# Reshaping a nanobody against a bacterial MscS domain-containing protein

We began with a nanobody that lay against its target using both its CDR3 loop and its framework. The target was a bacterial protein containing an MscS mechanosensitive channel domain.

Starting nanobody: QVQLQESGGGLVQAGESLRLSCAASGGTSSVPAMGWFRQAPGKEREFVASIILLFGNTYAMDFVKGRFTISRDNSKNTLYLQMNSLKPEDTAVYYCAARYLLLDLDDEEYYLYWGQGTQVTVSS

Target: MDNRIENLSLKDLVELHDRIARRIWELEKGKLSEKLGEFQIGDRVNFQSEGKTVSGTVIRVNRKTLSVRSQEGYWYVAPWAVTKTS

Computed backbone of the complex, before any changes:
Amino acid sequence: MDNRIENLSLKDLVELHDRIARRIWELEKGKLSEKLGEFQIGDRVNFQSEGKTVSGTVIRVNRKTLSVRSQEGYWYVAPWAVTKTS
Amino acid sequence: QVQLQESGGGLVQAGESLRLSCAASGGTSSVPAMGWFRQAPGKEREFVASIILLFGNTYAMDFVKGRFTISRDNSKNTLYLQMNSLKPEDTAVYYCAARYLLLDLDDEEYYLYWGQGTQVTVSS
């Protein structure tokens, strides 16, 4: 592959962009999977919604999120947005 | 990692308007695109609209075209969904999401970062 961007056609530039973005997506997906692995069903967690702290229990670990049940209802929450509690 | 927080949901009557906000924080680099999804009770989550942040290009599904507008406030790092002429079938939890790939902007698989959702309820 020619390393000089100025020498690439529009088609080649679009292809290169897609390859780079897909690689980033793959790496970030791996980080997400690792983070989700820190949780298990039954964990107590809290997170923010509408400026308020919501507390609940993890009832499922999904591919991209945690399913959390609280008094306010049922939530899909990103693993980086929650804090485990005792 | 990029963290997203939705707000602005609530109970409204049909025909009224709401504006949803999504505050983005964290992450070591800007994500190139963001979007809104929604999930009604008993239904699969569905794509609503997206924006390519650098260029401002938007894409929205036909069922909301002309009623919903996606936009961004560059100074506040905040994504918006302006919802006008709301109908009972718009009742759902609305999710903000972010992604790297610019291909297939309606494909939920490529959205890695998600907010917790905000409830919109539209009464008859």
């Amino acid at each position: 592959m020619d390393n000089r961007i100025e020498n690439l056609s529009l088609k080649d530039l679009v292809e290169l962009h897609d390859r780079i973005a897909r690689r980033i997506w793959e790496l970030e997906k791996g980080k997400l999977s690792e983070k989700l692995g820190e949780f298990q069903i039954g964990d107590r967690v809290n997170f923010q919604s509408e400026g308020k702290t919501v507390s609940g229990t993890v009832i499922r670990v999904n591919r991209k999120t945690l399913s959390v049940r609280s008094q306010e209802g049922y939530w899909y929450v990103a693993p980086w947005a929650v804090t485990k509690t005792s | 990692q990029v963290q997203l927080q939705e707000s602005g949901g609530g109970l409204v009557q049909a025909g009224e308007s709401l504006r949803l906000s999504c505050a983005a924080s964290g992450g070591t680099s800007s994500v190139p695109a963001m979007g809104w999804f929604r999930q009604a009770p008993g239904k699969e989550r569905e794509f609503v609209a997206s924006i390519i942040l650098l260029f401002g290009n938007t894409y929205a599904m036909d069922f909301v075209k002309g009623r919903f507008t996606i936009s961004r406030d560059n100074s506040k790092n905040t994504l918006y969904l302006q919802m006008n002429s709301l109908k009972p079938e718009d009742t759902a939890v609305y999710y903000c999401a972010a992604r790297y790939l610019l291909l297939d902007l309606d494909d939920e698989e490529y959205y890695l970062y998600w907010g917790q959702g905000t409830q919109v309820t539209v009464s008859s």

Nothing was tested at the bench, so all structures and binding effects are computed predictions. Numbering runs sequentially along each chain, without an antibody scheme.

CDR3 covered a target helix around Trp25 and reached the loop bearing Arg63 and Lys64. The framework rested on the target's Trp80 and nearby strands. Every swap was in the nanobody, and each variant was compared with the working design, the best one so far.

## L101D, E109W and Y113K

Leu101 packed on the target's Ala21, Arg22 and Trp25. Glu109 touched Trp25, paired with Arg63 and bonded through its backbone to Lys64, while Tyr113 engaged Glu28 and Trp80. The predicted effect was negative, and no reliable pose emerged. Placing charges at packing positions while removing a salt bridge probably cost too much.

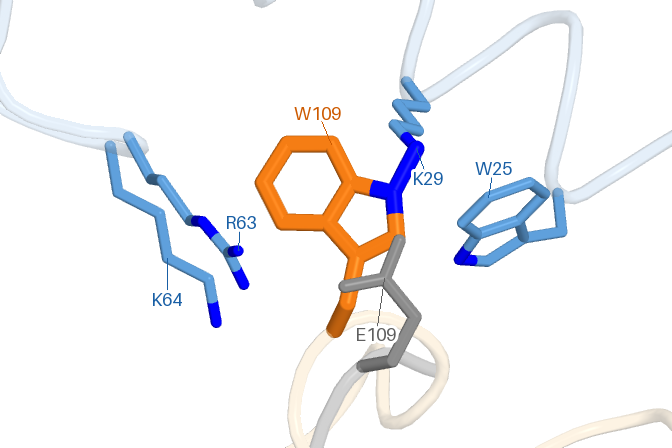
E109W (old side chain gray, new orange) beside the target's Trp25, Lys29, Arg63 and Lys64 (blue). Here and below, any dashes link polar atoms that lie close in one sampled model; the text follows the consensus of the predictions, so the two can differ.

## E109W, Y111T and L112A

Alongside Glu109, this variant changed Tyr111, whose backbone bonded to the target's Lys64, and Leu112, which lay on Trp25, Glu28 and Lys29. The modelled interface deteriorated, leaving the placement uncertain. Lost charge pairing or lost leucine bulk could have been responsible.

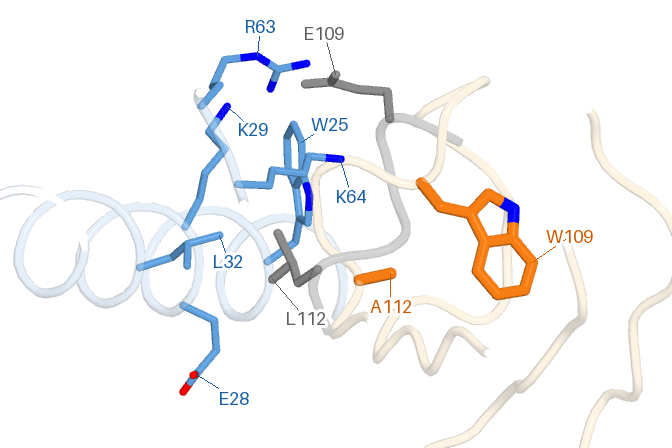
L112A and E109W, laid onto the earlier pose, near the target's Trp25, Glu28, Lys29, Arg63 and Lys64.

## Y113S

Tyr113 hydrogen-bonded to the target's Glu28 and packed on Trp80. With serine there, the nanobody was less likely to bind, by the model, and had no convincing pose. Serine keeps a hydroxyl, so the tyrosine's reach and aromatic ring were probably what mattered.

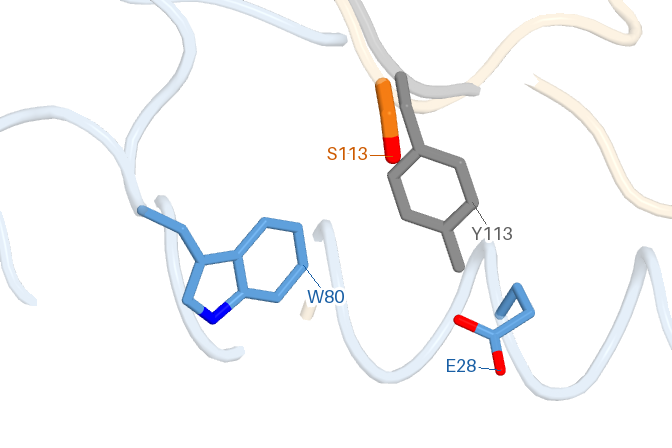
Y113S with the target's Glu28 and Trp80.

## R99T, L102R and Y110I

Arg99 had no steady contact, Leu102 packed on the target's His17, and Tyr110 on Trp25. The modelled interface improved, and this became the working design.

Thr99 grazed Trp25, Arg102 formed a salt bridge with Asp18, and Ile110's backbone bonded to Trp25. Nearby, Glu109 gained a salt bridge to the target's Lys64, and Leu112 reached Leu32. Better charge matching and a closer-fitting loop may have helped, though no single swap could be credited.

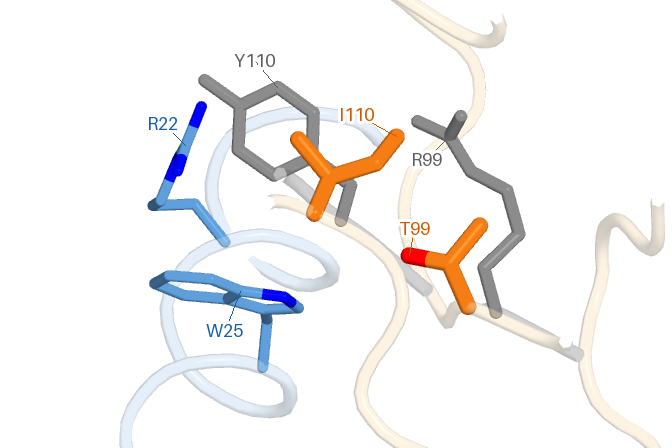
Y110I and R99T near the target's Arg22 and Trp25.

## L103K

Leu103 had no lasting hold on the target. The predicted effect of lysine was neutral, and the swap was dropped. Lys103 did pair with Asp18, but Arg102 already served that aspartate, so another positive charge may have added little.

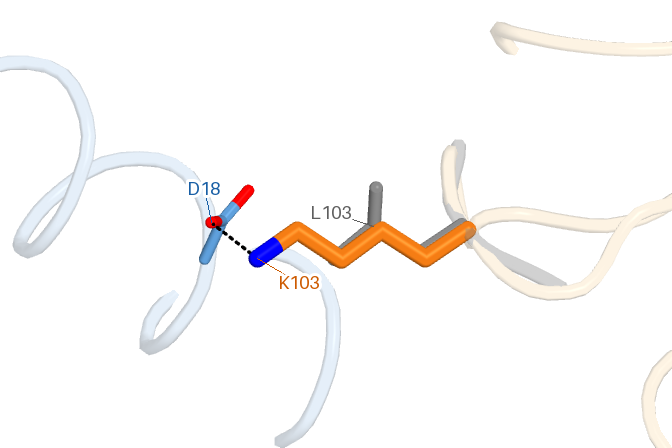
L103K with the target's Asp18.

## I110E

Ile110 held the target's Trp25 through its backbone. Here the modelled interface deteriorated. Glu110 kept that bond and added a salt bridge to Arg22, while the nanobody's Tyr100 reached Trp25. Perhaps the new pairing did not repay the cost of drawing a carboxylate partly out of water.

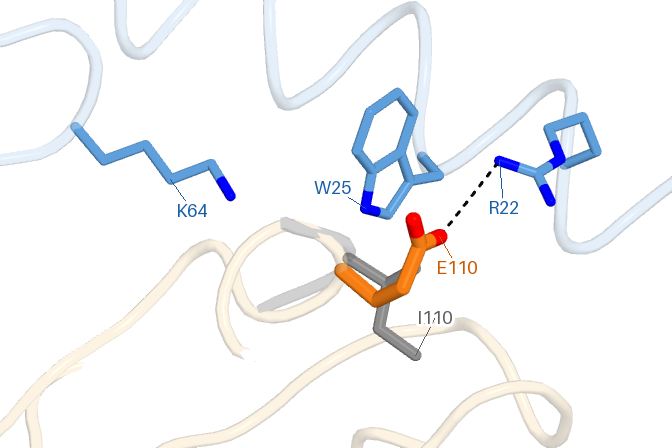
I110E among the target's Arg22, Trp25 and Lys64.

## Y100F, L101V and Y113L

Tyr100 rested on the target's Ile24 and Glu28, Leu101 on Ala21, Arg22 and Trp25, and Tyr113 bridged Glu28 and Trp80. The predicted effect was strongly negative, with no dependable pose. All three positions stayed hydrophobic, which suggested that shape or hydrogen bonding also counted.

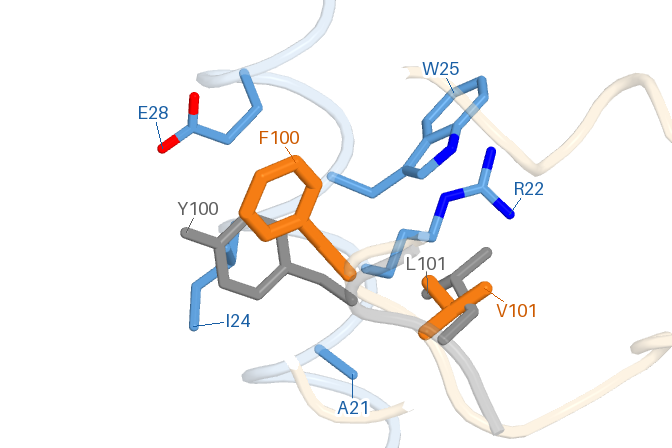
Y100F and L101V against the target's Ala21, Arg22, Ile24, Trp25 and Glu28.

## I110A

This swap trimmed Ile110, whose contact was its backbone bond to the target's Trp25. By the model, the variant was less likely to bind. The bond survived and Arg102 gained His17, but Leu101 slipped off Ala21. Isoleucine's branched bulk may have braced the loop.

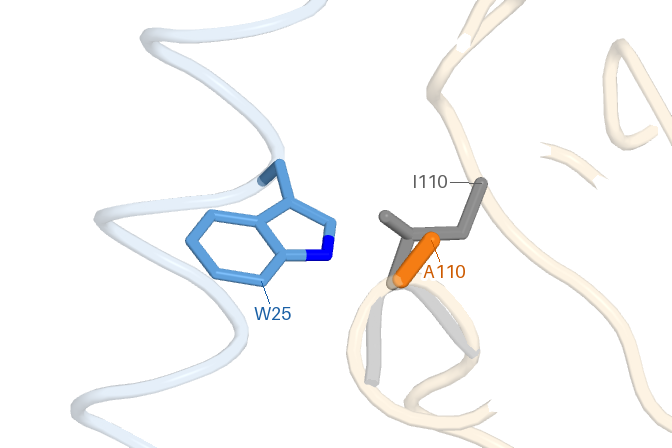
I110A beside the target's Trp25.

## L54I

Leu54, in CDR2, made no steady contact with the target. The modelled interface was essentially unchanged, so leucine stayed. Isoleucine found no partner either, as one might expect of a conservative swap away from the interface.

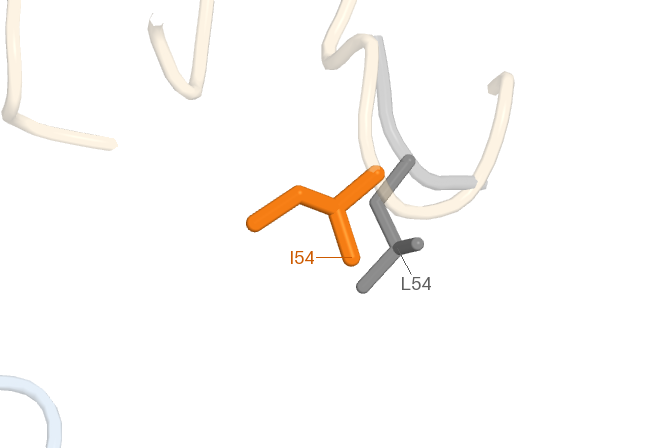
L54I, with no target residue close enough to draw.

## V31L, N57K and D104G

Val31 in CDR1, Asn57 in CDR2 and Asp104 in CDR3 all lacked stable target contacts. The predicted effect was positive, and all three swaps entered the working design. Their replacements also stayed clear of the target, so contacts did not explain the gain.

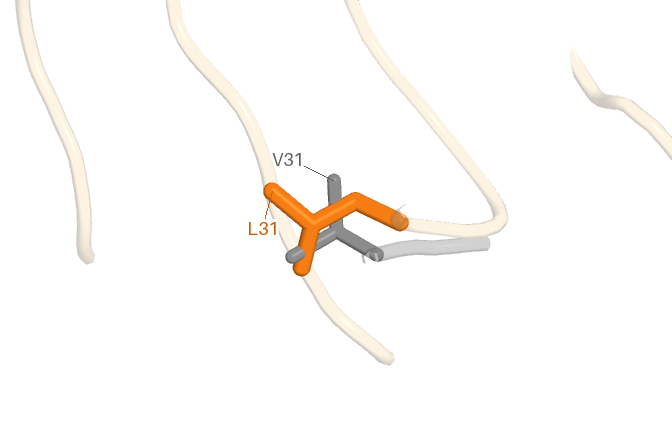
V31L, with no target residue within drawing range.

## L101V, R102S and I110Y

Leu101 sat on the target helix, Arg102 paired with Asp18, and Ile110 bonded to Trp25. This variant was far less likely to bind, by the model, and could not be placed with confidence. Shortening the leucine, removing the charge and restoring the bulky tyrosine were all plausible causes.

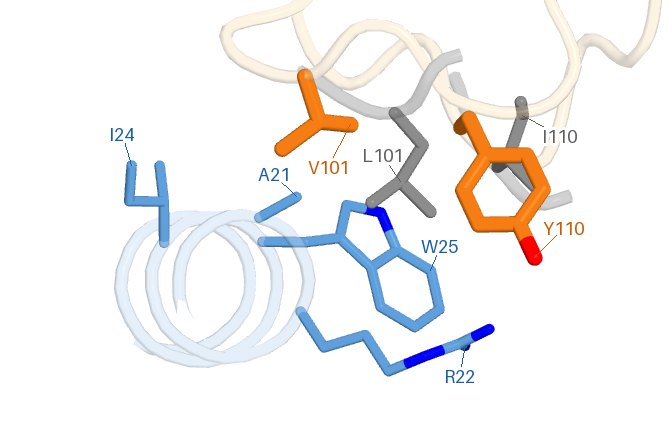
L101V and I110Y near the target's Ala21, Arg22, Ile24 and Trp25.

## I110Y, Y111N and L112P

The backbones of Ile110 and Tyr111 bonded to the target's Trp25 and Lys64 respectively, and Leu112 covered Trp25, Glu28, Lys29 and Leu32. The modelled interface deteriorated sharply, and the pose became unreliable. Proline restricts the backbone and lacks leucine's reach, making it a suspect, though it was never tried alone.

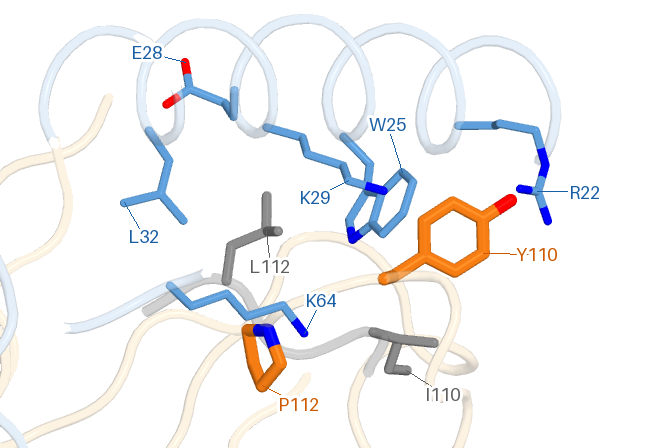
L112P and I110Y, laid onto the earlier pose, near the target's Arg22, Trp25, Glu28, Lys29, Leu32 and Lys64.

## P32G

Pro32, in CDR1, had no steady target partner. With glycine, the modelled interface improved, and the swap joined the working design. Gly32 made no regular contact itself, but the nanobody's Tyr100 now packed on the target's Trp25. A more flexible CDR1 may have let CDR3 settle.

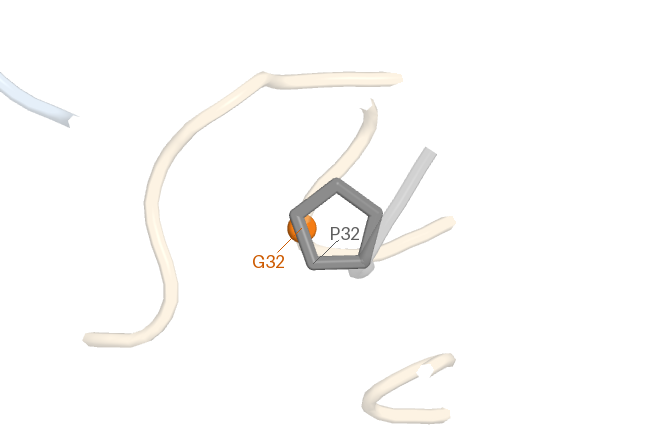
P32G, with no target residue near enough to show.

## S29F, L103K and I110Y

Ser29 stood clear of the target, Leu103 brushed Asp18, and Ile110 had its backbone bond to Trp25. Together, the swaps had a negative predicted effect. Phe29 found no partner, Lys103 paired with Asp18, and Tyr110 kept the bond. In the framework, Gln5 lost its packing on the target's Gln48 and Gly8 its bond to Glu50. One of the added rings may have shifted the nanobody.

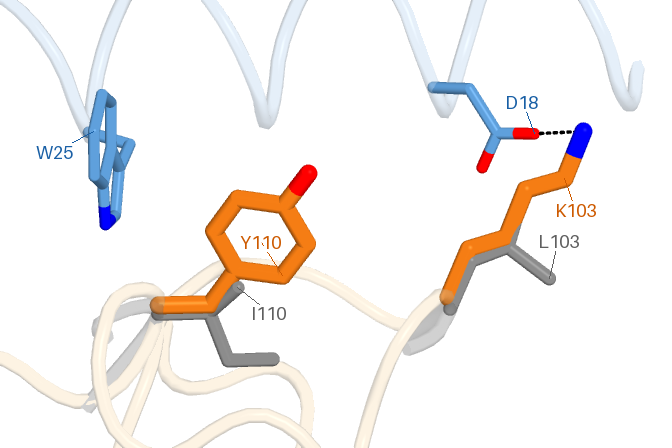
I110Y and L103K with the target's Asp18 and Trp25.

## L103K on the updated design

Leu103, still just skimming the target's Asp18, was now changed alone. The variant was about as likely to bind as before, by the model, and was set aside. The salt bridge to Asp18 formed, while the nanobody's Gln3 lost its packing on Trp80. Again the extra charge seemed redundant.

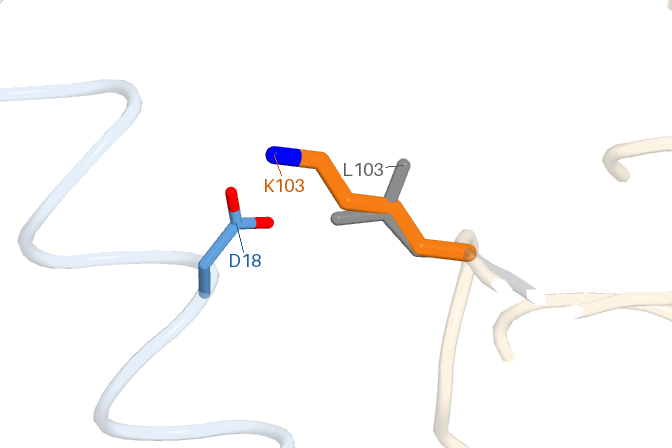
L103K next to the target's Asp18.

## L101I, E108G and Y113D

Leu101 packed against the target helix, Glu108's backbone bonded to Lys64, and Tyr113 held Glu28 and Trp80. The predicted effect was severely negative, and no trustworthy pose remained. Aspartate at 113 would lose the ring and face the like-charged Glu28, although the other swaps may have contributed.

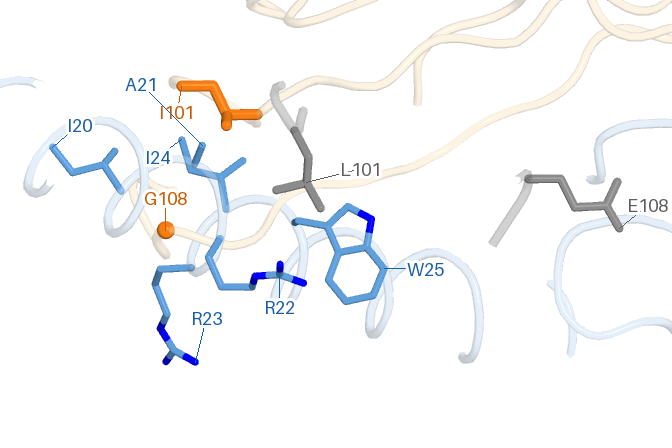
L101I and E108G, laid onto the earlier pose, along the target's Ile20 to Trp25.

## Y100W

Tyr100 lay across the target's Ile24, Trp25 and Glu28. Tryptophan left the modelled interface about level, so tyrosine was kept. It covered the same residues, while the nanobody's Gln3 lost its packing on Trp80. Either ring apparently suited this patch.

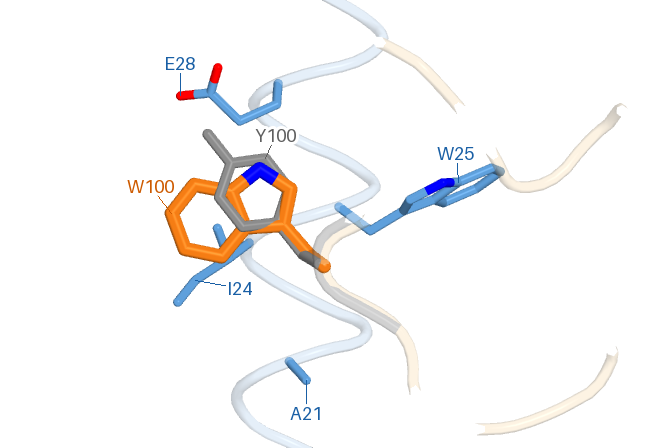
Y100W with the target's Ala21, Ile24, Trp25 and Glu28.

## The resulting design

The best design carried V31L, P32G, N57K, R99T, L102R, D104G and Y110I. By the model it was far more likely to bind than the start, although confidence in its interface was only moderate.

Final nanobody: QVQLQESGGGLVQAGESLRLSCAASGGTSSLGAMGWFRQAPGKEREFVASIILLFGKTYAMDFVKGRFTISRDNSKNTLYLQMNSLKPEDTAVYYCAATYLRLGLDDEEIYLYWGQGTQVTVSS

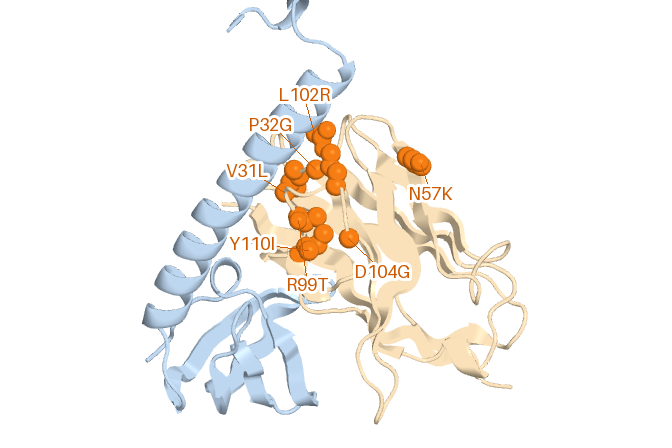
The final complex, with the target pale blue, the nanobody pale orange and the changed side chains as orange spheres.

## What this target wants

The predictions favored hydrophobic cover for the target helix around Trp25: a large aromatic at nanobody position 100 and leucines at 101 and 112, though those leucines were only changed in combinations. Tyr113 linked the target's Glu28 and Trp80, and isoleucine at 110 fared better than alanine or glutamate.

Complementary polar groups bordered this patch. Glu109 paired with the target's Arg63 and Lys64, and the backbone at 108 and 111 held Lys64. Arg102 lay by the target's His17 and Asp18, ending up on His17. Framework residues, including Gln3, Gln5, Tyr95 and Gln116, extended the interface over Trp80 and the strands.

The predictions argued against shrinking Tyr113, changing several core CDR3 contacts at once, or adding salt bridges for their own sake. They did favor some changes outside the contact surface, most clearly glycine at 32.